The target is an HTH hxlR-type domain-containing protein from bacteria.

Target sequence: MQTNTDTERASCIVERTLDVIGGRWKVLILRELFQGVKRFNELQRALKGITQKMLTQQLREMESHGIVHREIYLQVPPKVEYSLTPLGESLKPIIDAMHEWGVKYLNQNN

Starting nanobody binder, numbered sequentially along the chain: DVQLVESGGGLVQPGGSLRLSCAASESIFSWYIMAWYRQGPGEQRELVAVINTDGDTAYADSVKGRFTISRDNAKNMVYLLMSNLRPEDTAVYYCNRYPPAPWGQGTQVTVSS

Predicted complex (target, then binder):
């Protein structure tokens, strides 16, 4: 656990962002949801190699952090859609910057 | 892992009532939509009722007004109260989350005079 009050403010702030978007899958999920509303199977197909259990866990965490919205149309069978909240949408410049940096990095190294 | 244990089936006369129970072992039960399915002799498994985490429900047309799904998120339990039962309700009943985990054994309901 980390207290975030004093001399490490800049480091603590970036860590708070990583608490929200860190890991292998959350950035990829964000990339998909920037395109618009998605259903679970659409996300799973787009994220090659993700298991149903892992995608469920990632979406649950992103919902708890307030960046993903889960909309349920209760019917038989249920229709479940995922989208970004306004907070989630605000991450786009960050994700775009990560992409731009990554492209430049890979071009220079190979 | 998810384990699903259905119980409460049995033989009942037409017009009767029966209450099914489902115990789920999954620790994140409160996040999932839960459902009851049934499979009659020689038929495909069909979804009959769903319940959201907040208690909202939906039903297949064939059971509306006769079946009531409910859940207890603290105990990881789902229930199906079946009323005014008909011979065509005879089936093995299965509970599951939505999207589904591997199926349990189910519980047999037989409606016969």
């Amino acid at each position: 656990m980390q207290t975030n009050t004093d001399t490490e403010r800049a480091s603590c702030i970036v860590e708070r962002t990583l608490d929200v978007i860190g890991g292998r899958w959350k950035v990829l999920i964000l990339r998909e949801l920037f395109q618009g509303v998605k259903r679970f199977n659409e996300l799973q197909r787009a994220l090659k190699g993700i298991t149903q259990k892992m995608l469920t866990q990632q979406l649950r965490e992103m919902e708890s952090h307030g960046i993903v919205h889960r909309e349920i149309y209760l019917q038989v069978p249920p229709k479940v859609e995922y989208s970004l909240t306004p907070l989630g949408e605000s991450l786009k410049p960050i994700i775009d910057a990560m992409h731009e940096w990554g492209v430049k990095y890979l071009n220079q190294n190979n | 892992d998810v384990q699903l244990v259905e119980s409460g089936g049995g033989l009942v006369q037409p017009g009767g009532s029966l209450r099914l129970s489902c115990a789920a072992s999954e620790s994140i039960f409160s996040w999932y939509i839960m459902a009851w399915y049934r499979q009659g002799p020689g038929e495909q498994r069909e979804l009959v009722a769903v319940i959201n985490t907040d208690g909202d429900t939906a039903y297949a047309d064939s059971v509306k007004g006769r079946f009531t799904i409910s859940r207890d998120n603290a105990k990881n339990m789902v229930y199906l109260l079946m009323s005014n039962l008909r011979p065509e309700d005879t089936a093995v009943y299965y509970c599951n989350r939505y999207p589904p985990a591997p199926w349990g054994q189910g519980t047999q309901v037989t409606v016969s005079s």

Every structure and outcome here reflects how a structure prediction model sees the interface, and none is a laboratory measurement.

Round 1 makes the binder mutations V50Y and A58E, both in CDR2. Predicted affinity is much lower than for the starting design. Originally, Val50 rests against target Leu74, Val76 and Pro78, and Ala58 against target Leu74 and Gln75. The variant has no reliable placement, so any explanation is an inference: a bulky tyrosine may crowd this largely nonpolar target loop, and a charged glutamate may suit it poorly. The starting design is kept.

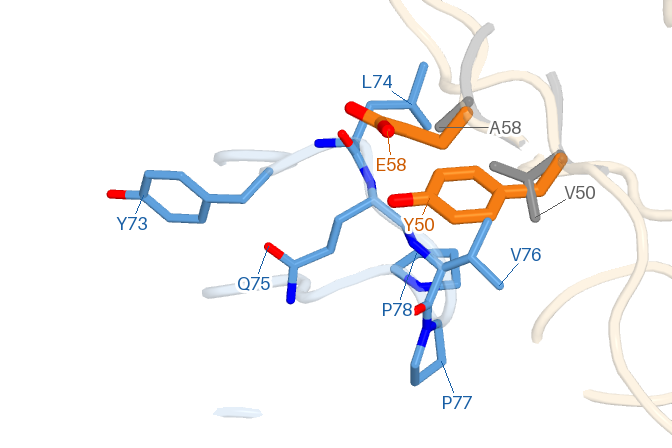
V50Y and A58E are overlaid on the earlier pose, with old side chains gray, new ones orange and target residues Tyr73 to Pro78 blue. Only one of the repeated predictions is pictured each time, with dashes for its possible hydrogen bonds; the text counts only contacts that most of the models share.

Round 2 pairs T53W in CDR2 with Y98L in CDR3. The result is expected to be a stronger binder than the starting design. Binder Thr53 has no consistent partner, whereas Trp53 reaches Arg70 and Ile72 on a target strand. Leu98 keeps the contact that Tyr98 makes with target Pro78. The gain could come from the added packing, from a better fit of leucine against the proline ring, or both. Although binder Leu47 loses its contact with target Pro77, both mutations carry forward.

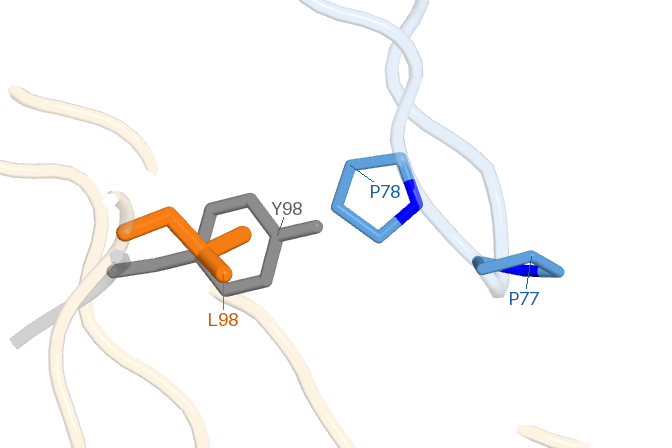
Y98L is shown beside target Pro77 and Pro78.

Round 3 introduces W53N and Y59M in CDR2. Predicted affinity is higher than for the best design so far. Binder Asn53 only grazes target Arg70 and Ile72, where Trp53 lies against them, and Met59, like the tyrosine it replaces, just brushes target Val76. In the binder's framework, Leu47 regains target Pro77. A large side chain at position 53 therefore seems unnecessary, though the contacts do not clearly explain the gain or assign it to either mutation. Asn53 and Met59 are kept alongside Leu98.

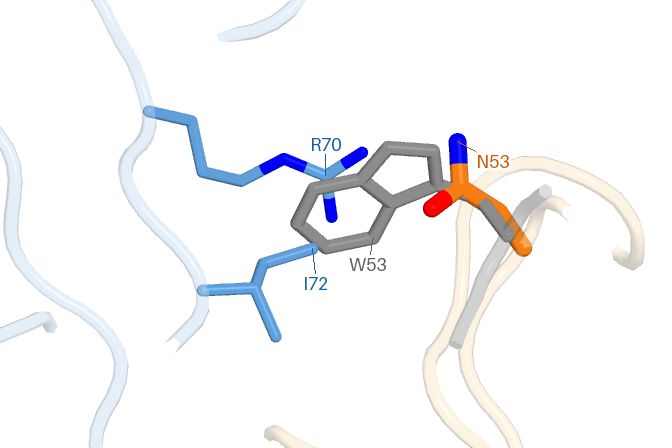
W53N appears with target Arg70 and Ile72.

Round 4 tries W31Q in CDR1 and V50W in CDR2. By the model, this variant is far less likely to bind than the best design so far. Binder Trp31 lies against target Thr56, Arg60 and Arg70, hydrogen bonds to Glu63 and makes a backbone hydrogen bond with Arg70. After the mutations, no dependable pose emerges. Glutamine can donate a hydrogen bond but lacks the broad indole face, while tryptophan may be too large for Val50's place against target Leu74 and Pro78. Neither is kept.

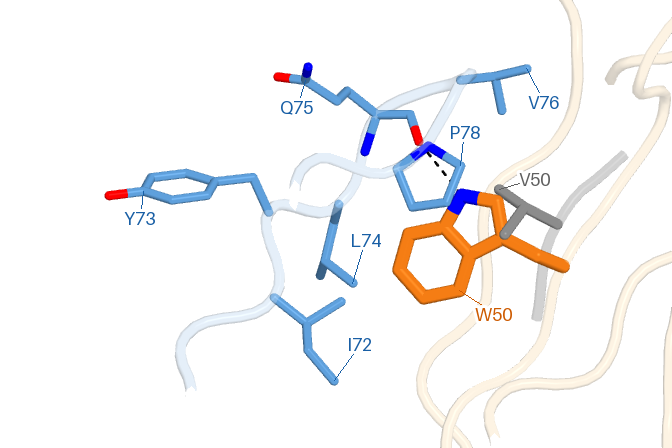
V50W is drawn with target residues including Ile72, Leu74, Val76 and Pro78.

Round 5 combines W31P in CDR1 with N52T in CDR2. The pair is predicted to be strongly deleterious and is dropped. The model cannot place the binder with confidence. Proline removes both the indole ring and the backbone NH at position 31, and may reshape CDR1. Threonine, branched close to the backbone, may also fail to reproduce the fit of binder Asn52 against target Leu74.

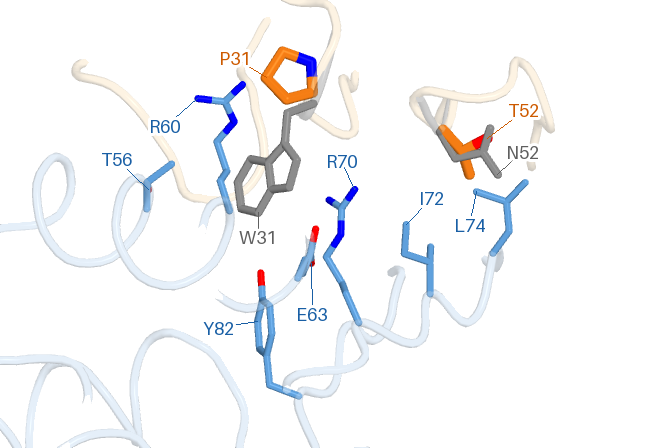
W31P and N52T are laid onto the earlier pose near target Thr56, Arg60, Glu63, Arg70 and Leu74.

Round 6 makes W31N in CDR1 and D56S in CDR2. A much weaker binder is expected, so the best design so far stands. The variant's position on the target is uncertain. Binder Asp56 only skims target Leu74, which makes the loss of Trp31 the likelier cause: a short, polar asparagine probably cannot span the space between the target's helix and its Arg70.

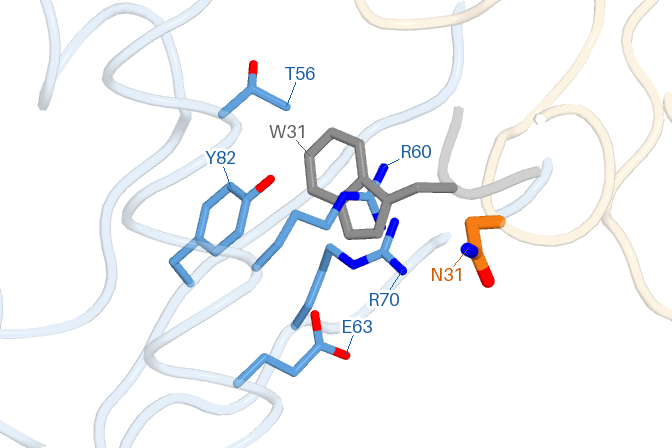
W31N is shown among target Thr56, Arg60, Glu63, Arg70 and Tyr82.

Round 7 changes CDR1 with I28L and Y32R. Predicted affinity is far lower, and both are discarded. Binder Leu28 still meets target Arg60, as Ile28 does, but Arg32 hardly reaches target Thr56, against which Tyr32 rests. Losing that aromatic packing is a plausible cost, as is adding a positive charge near a helix that bears Arg60. The altered shape at position 28 may contribute too.

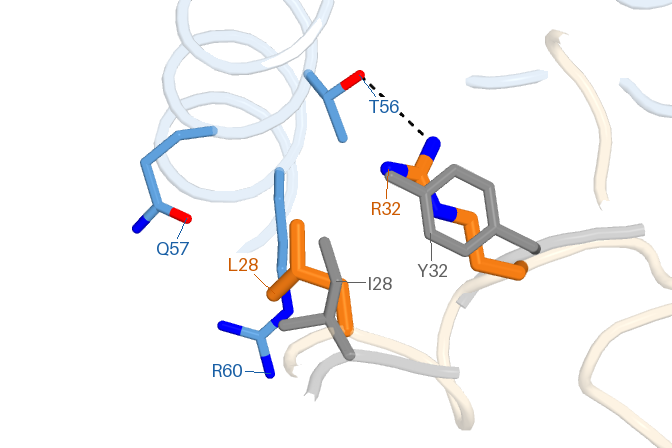
I28L and Y32R appear beside target Thr56, Gln57 and Arg60.

Round 8 brings W31Y in CDR1 together with A101P in CDR3. The combination is predicted to be highly deleterious and is not kept. Yet binder Tyr31 retains tryptophan's packing partners and hydrogen bonds, and also lies against target Glu63. Pro101 lightly touches target Gln52, where Ala101 has no stable contact. These contacts do not explain the loss. Tyrosine may fill the site less well, or proline may constrain CDR3 unfavorably; either way, similar contacts do not guarantee similar predicted affinity.

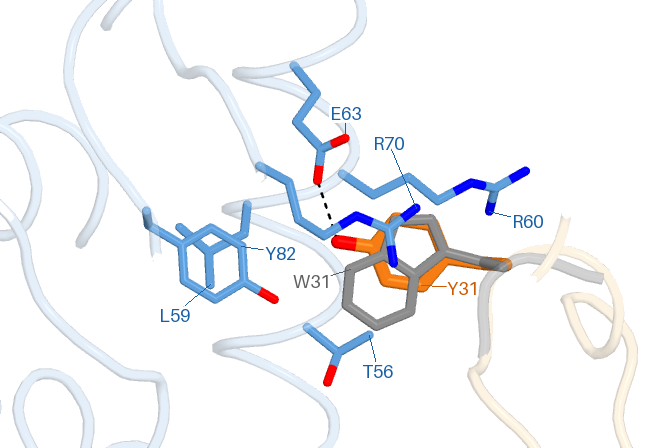
W31Y is drawn with target Thr56, Leu59, Arg60, Glu63, Arg70 and Tyr82.

Round 9 tests W31L in CDR1 with P99S in CDR3. The model finds binding much less likely, and neither mutation is retained. It offers no trustworthy arrangement of the complex. Leucine is hydrophobic, but it has neither the flat ring of binder Trp31 nor a side-chain donor for target Glu63. Serine, meanwhile, gives up the rigid ring that binder Pro99 sets against target Phe40 and Gln52. Either loss could matter.

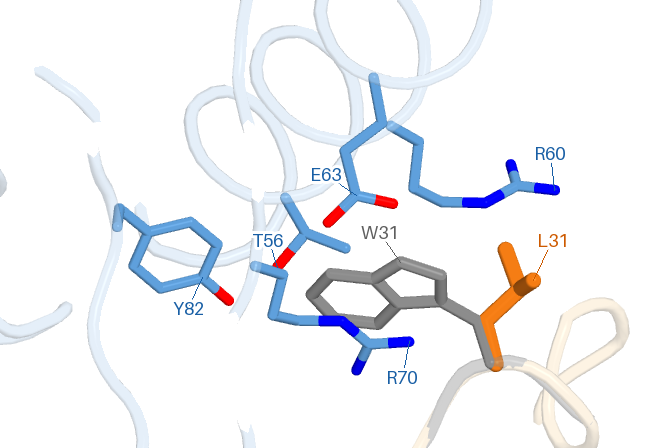
W31L is superimposed on the earlier pose beside target Thr56, Arg60, Glu63 and Arg70.

Round 10 introduces Y32N in CDR1 and A58Y in CDR2. This variant is expected to be a far weaker binder and is set aside. With no settled pose to inspect, we reason from the old contacts. Asparagine offers target Thr56 less surface than binder Tyr32 does, and tyrosine may not fit where the methyl group of binder Ala58 meets target Leu74 and Gln75.

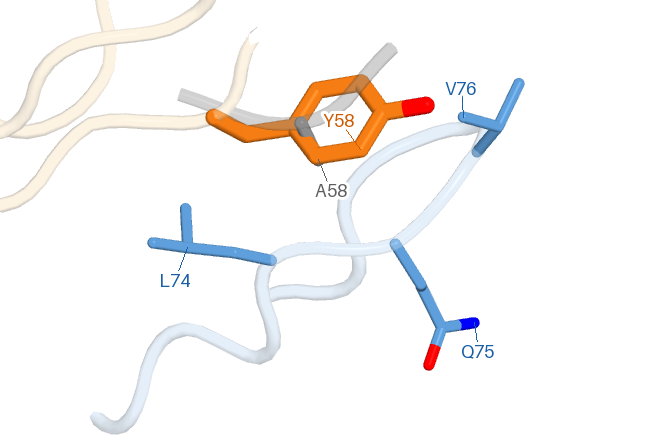
A58Y is shown next to target Leu74, Gln75 and Val76.

Round 11 pairs I33M in CDR1 with N52L in CDR2. Predicted affinity is much lower, leaving the best design so far unchanged. Binder Ile33 sits against target Ile72 and binder Asn52 against target Leu74, but the variant cannot be reliably positioned. Both replacements are nonpolar, like those partners, which suggests that hydrophobicity alone is insufficient. Isoleucine's branched shape may matter, or asparagine's amide may help organize CDR2.

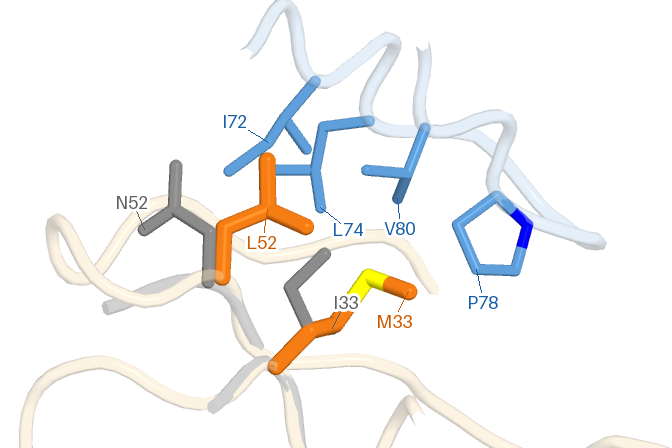
N52L and I33M are overlaid on the earlier pose with target Ile72, Leu74, Pro78 and Val80.

Round 12 makes I33A in CDR1 and L98G in CDR3. Together they are predicted to be severely deleterious, and they are dropped. Both trim away nonpolar surface, that of binder Ile33 against target Ile72 and that of binder Leu98 against target Pro78, and glycine may also loosen CDR3. The model's failure to settle on a pose is consistent with lost packing at either site.

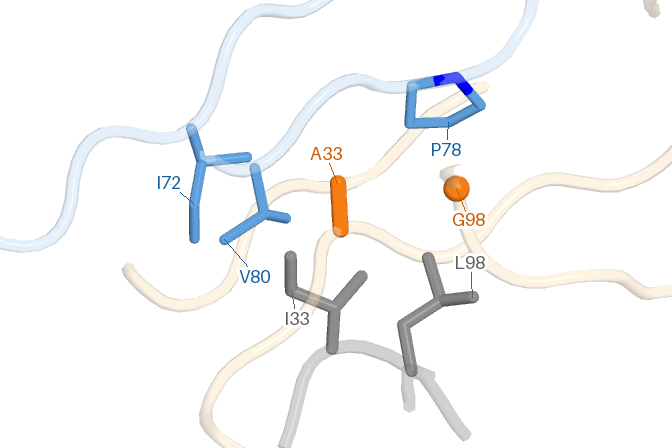
I33A and L98G appear with target Ile72, Pro78 and Val80.

Round 13 combines D56W in CDR2 with P99S in CDR3. Binding is far less likely, by the model, and neither carries forward. No convincing complex is predicted. Tryptophan adds considerable bulk where binder Asp56 only brushes target Leu74, and serine again removes the proline ring facing target Phe40 and Gln52. P99S has now accompanied large losses with different partners, which casts suspicion on it without isolating its effect.

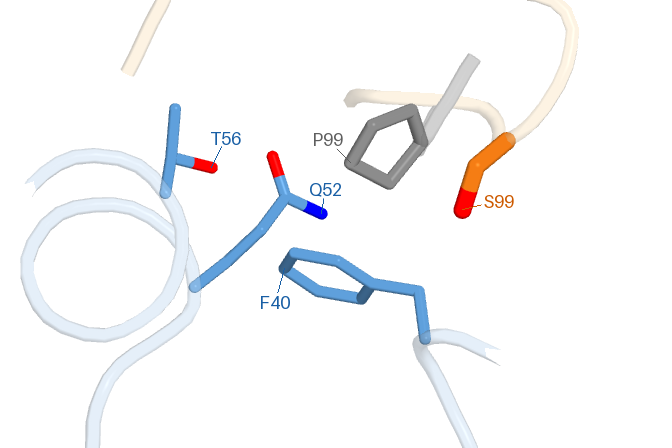
P99S is laid onto the earlier pose near target Phe40, Gln52 and Thr56.

Round 14 tries I33Q in CDR1 and V50L in CDR2. The expected result is a much weaker binder, so both are rejected. The variant's pose is unresolved. Glutamine would put a polar amide where binder Ile33 meets the hydrophobic target Ile72. Leucine preserves the nonpolar character of binder Val50, but its extra length may disturb the fit against target Leu74 and Pro78.

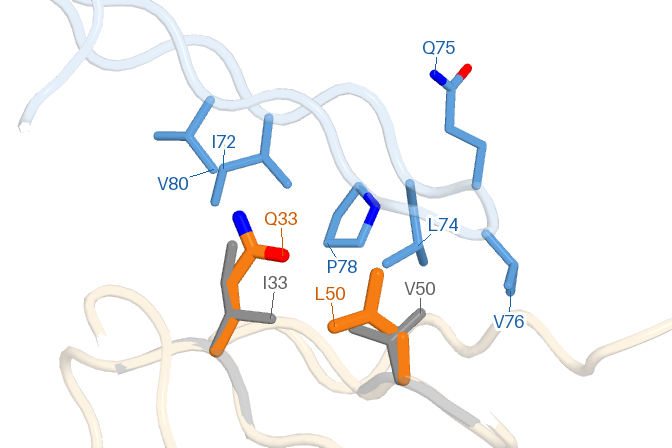
V50L and I33Q are superimposed on the earlier pose with target Ile72, Leu74, Val76 and Pro78.

Round 15 changes CDR2 with T57I and A58I. Predicted affinity is lower, though the drop is smaller than in the preceding round. Binder position 57 only grazes target Leu74 with either side chain. Ile58 keeps alanine's contacts with target Leu74 and Gln75 and adds Val76, but binder Leu47 loses target Pro77. Added bulk may shift how the target loop sits, trading one contact for another. Neither mutation is kept.

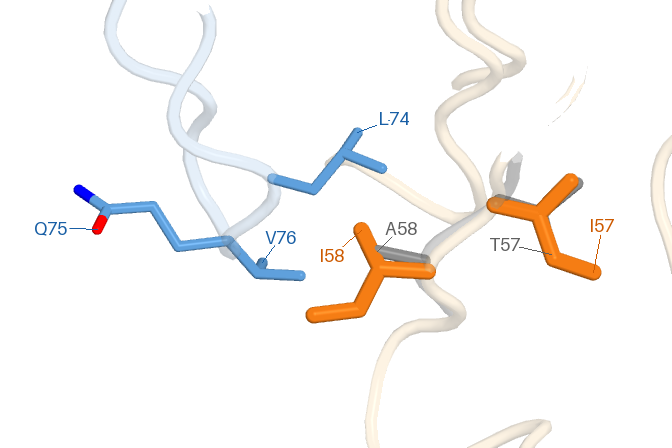
A58I and T57I are drawn beside target Leu74, Gln75 and Val76.

Round 16 makes W31A in CDR1 and A58N in CDR2. The pair is predicted to be strongly deleterious and is discarded. The model has no firm placement for this variant. Alanine removes the ring that binder Trp31 lays against target Thr56, Arg60 and Arg70, along with its donor for Glu63. Asparagine at binder position 58 may add a further cost by bringing a polar group against target Leu74.

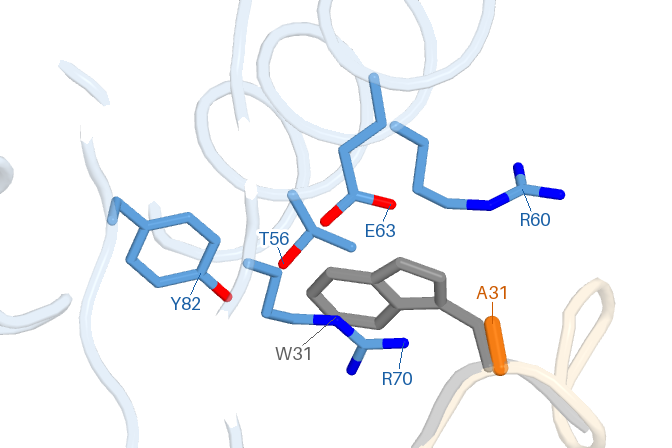
W31A is overlaid on the earlier pose among target Thr56, Arg60, Glu63, Arg70 and Tyr82.

The best design overall comes from round 3 and differs from the start by T53N, Y59M and Y98L. Its predicted affinity is much higher than the starting design's, and the model is moderately confident in its interface.

Final sequence: DVQLVESGGGLVQPGGSLRLSCAASESIFSWYIMAWYRQGPGEQRELVAVINNDGDTAMADSVKGRFTISRDNAKNMVYLLMSNLRPEDTAVYYCNRLPPAPWGQGTQVTVSS

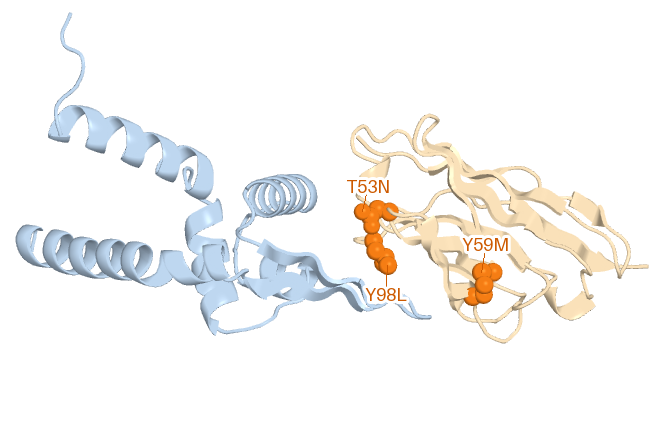
The whole final complex is shown with the target pale blue, the binder pale orange and the side chains from T53N, Y59M and Y98L as orange spheres.

Against the target's helical surface, the predictions favor tryptophan at binder position 31, where it packs against target Thr56, Arg60 and the nearby strand's Arg70 and hydrogen bonds to Glu63. Every replacement tried, even tyrosine, comes with a large predicted loss, although always alongside a second mutation. Binder Ile28 and Tyr32 add aliphatic and aromatic packing on the same helix.

Along the target's strand and loop from Ile72 to Pro78, the predictions favor mostly nonpolar side chains of modest size: binder Ile33, Leu47, Val50, Ala58 and Leu98, with Asn52 as a polar exception. Binder positions 53 and 59 accept asparagine and methionine with little direct contact. In CDR3, Pro99 meets target Phe40 and Gln52, and that glutamine also forms a hydrogen bond with binder Arg97 and a backbone hydrogen bond with binder Pro100.

With the caution that all of this evidence comes from paired mutations, the predictions argue against replacing binder Trp31, Tyr32, Asn52 or Pro99, enlarging Val50 or Ala58, changing the shape or polarity of Ile33, or stripping the side chain from position 98.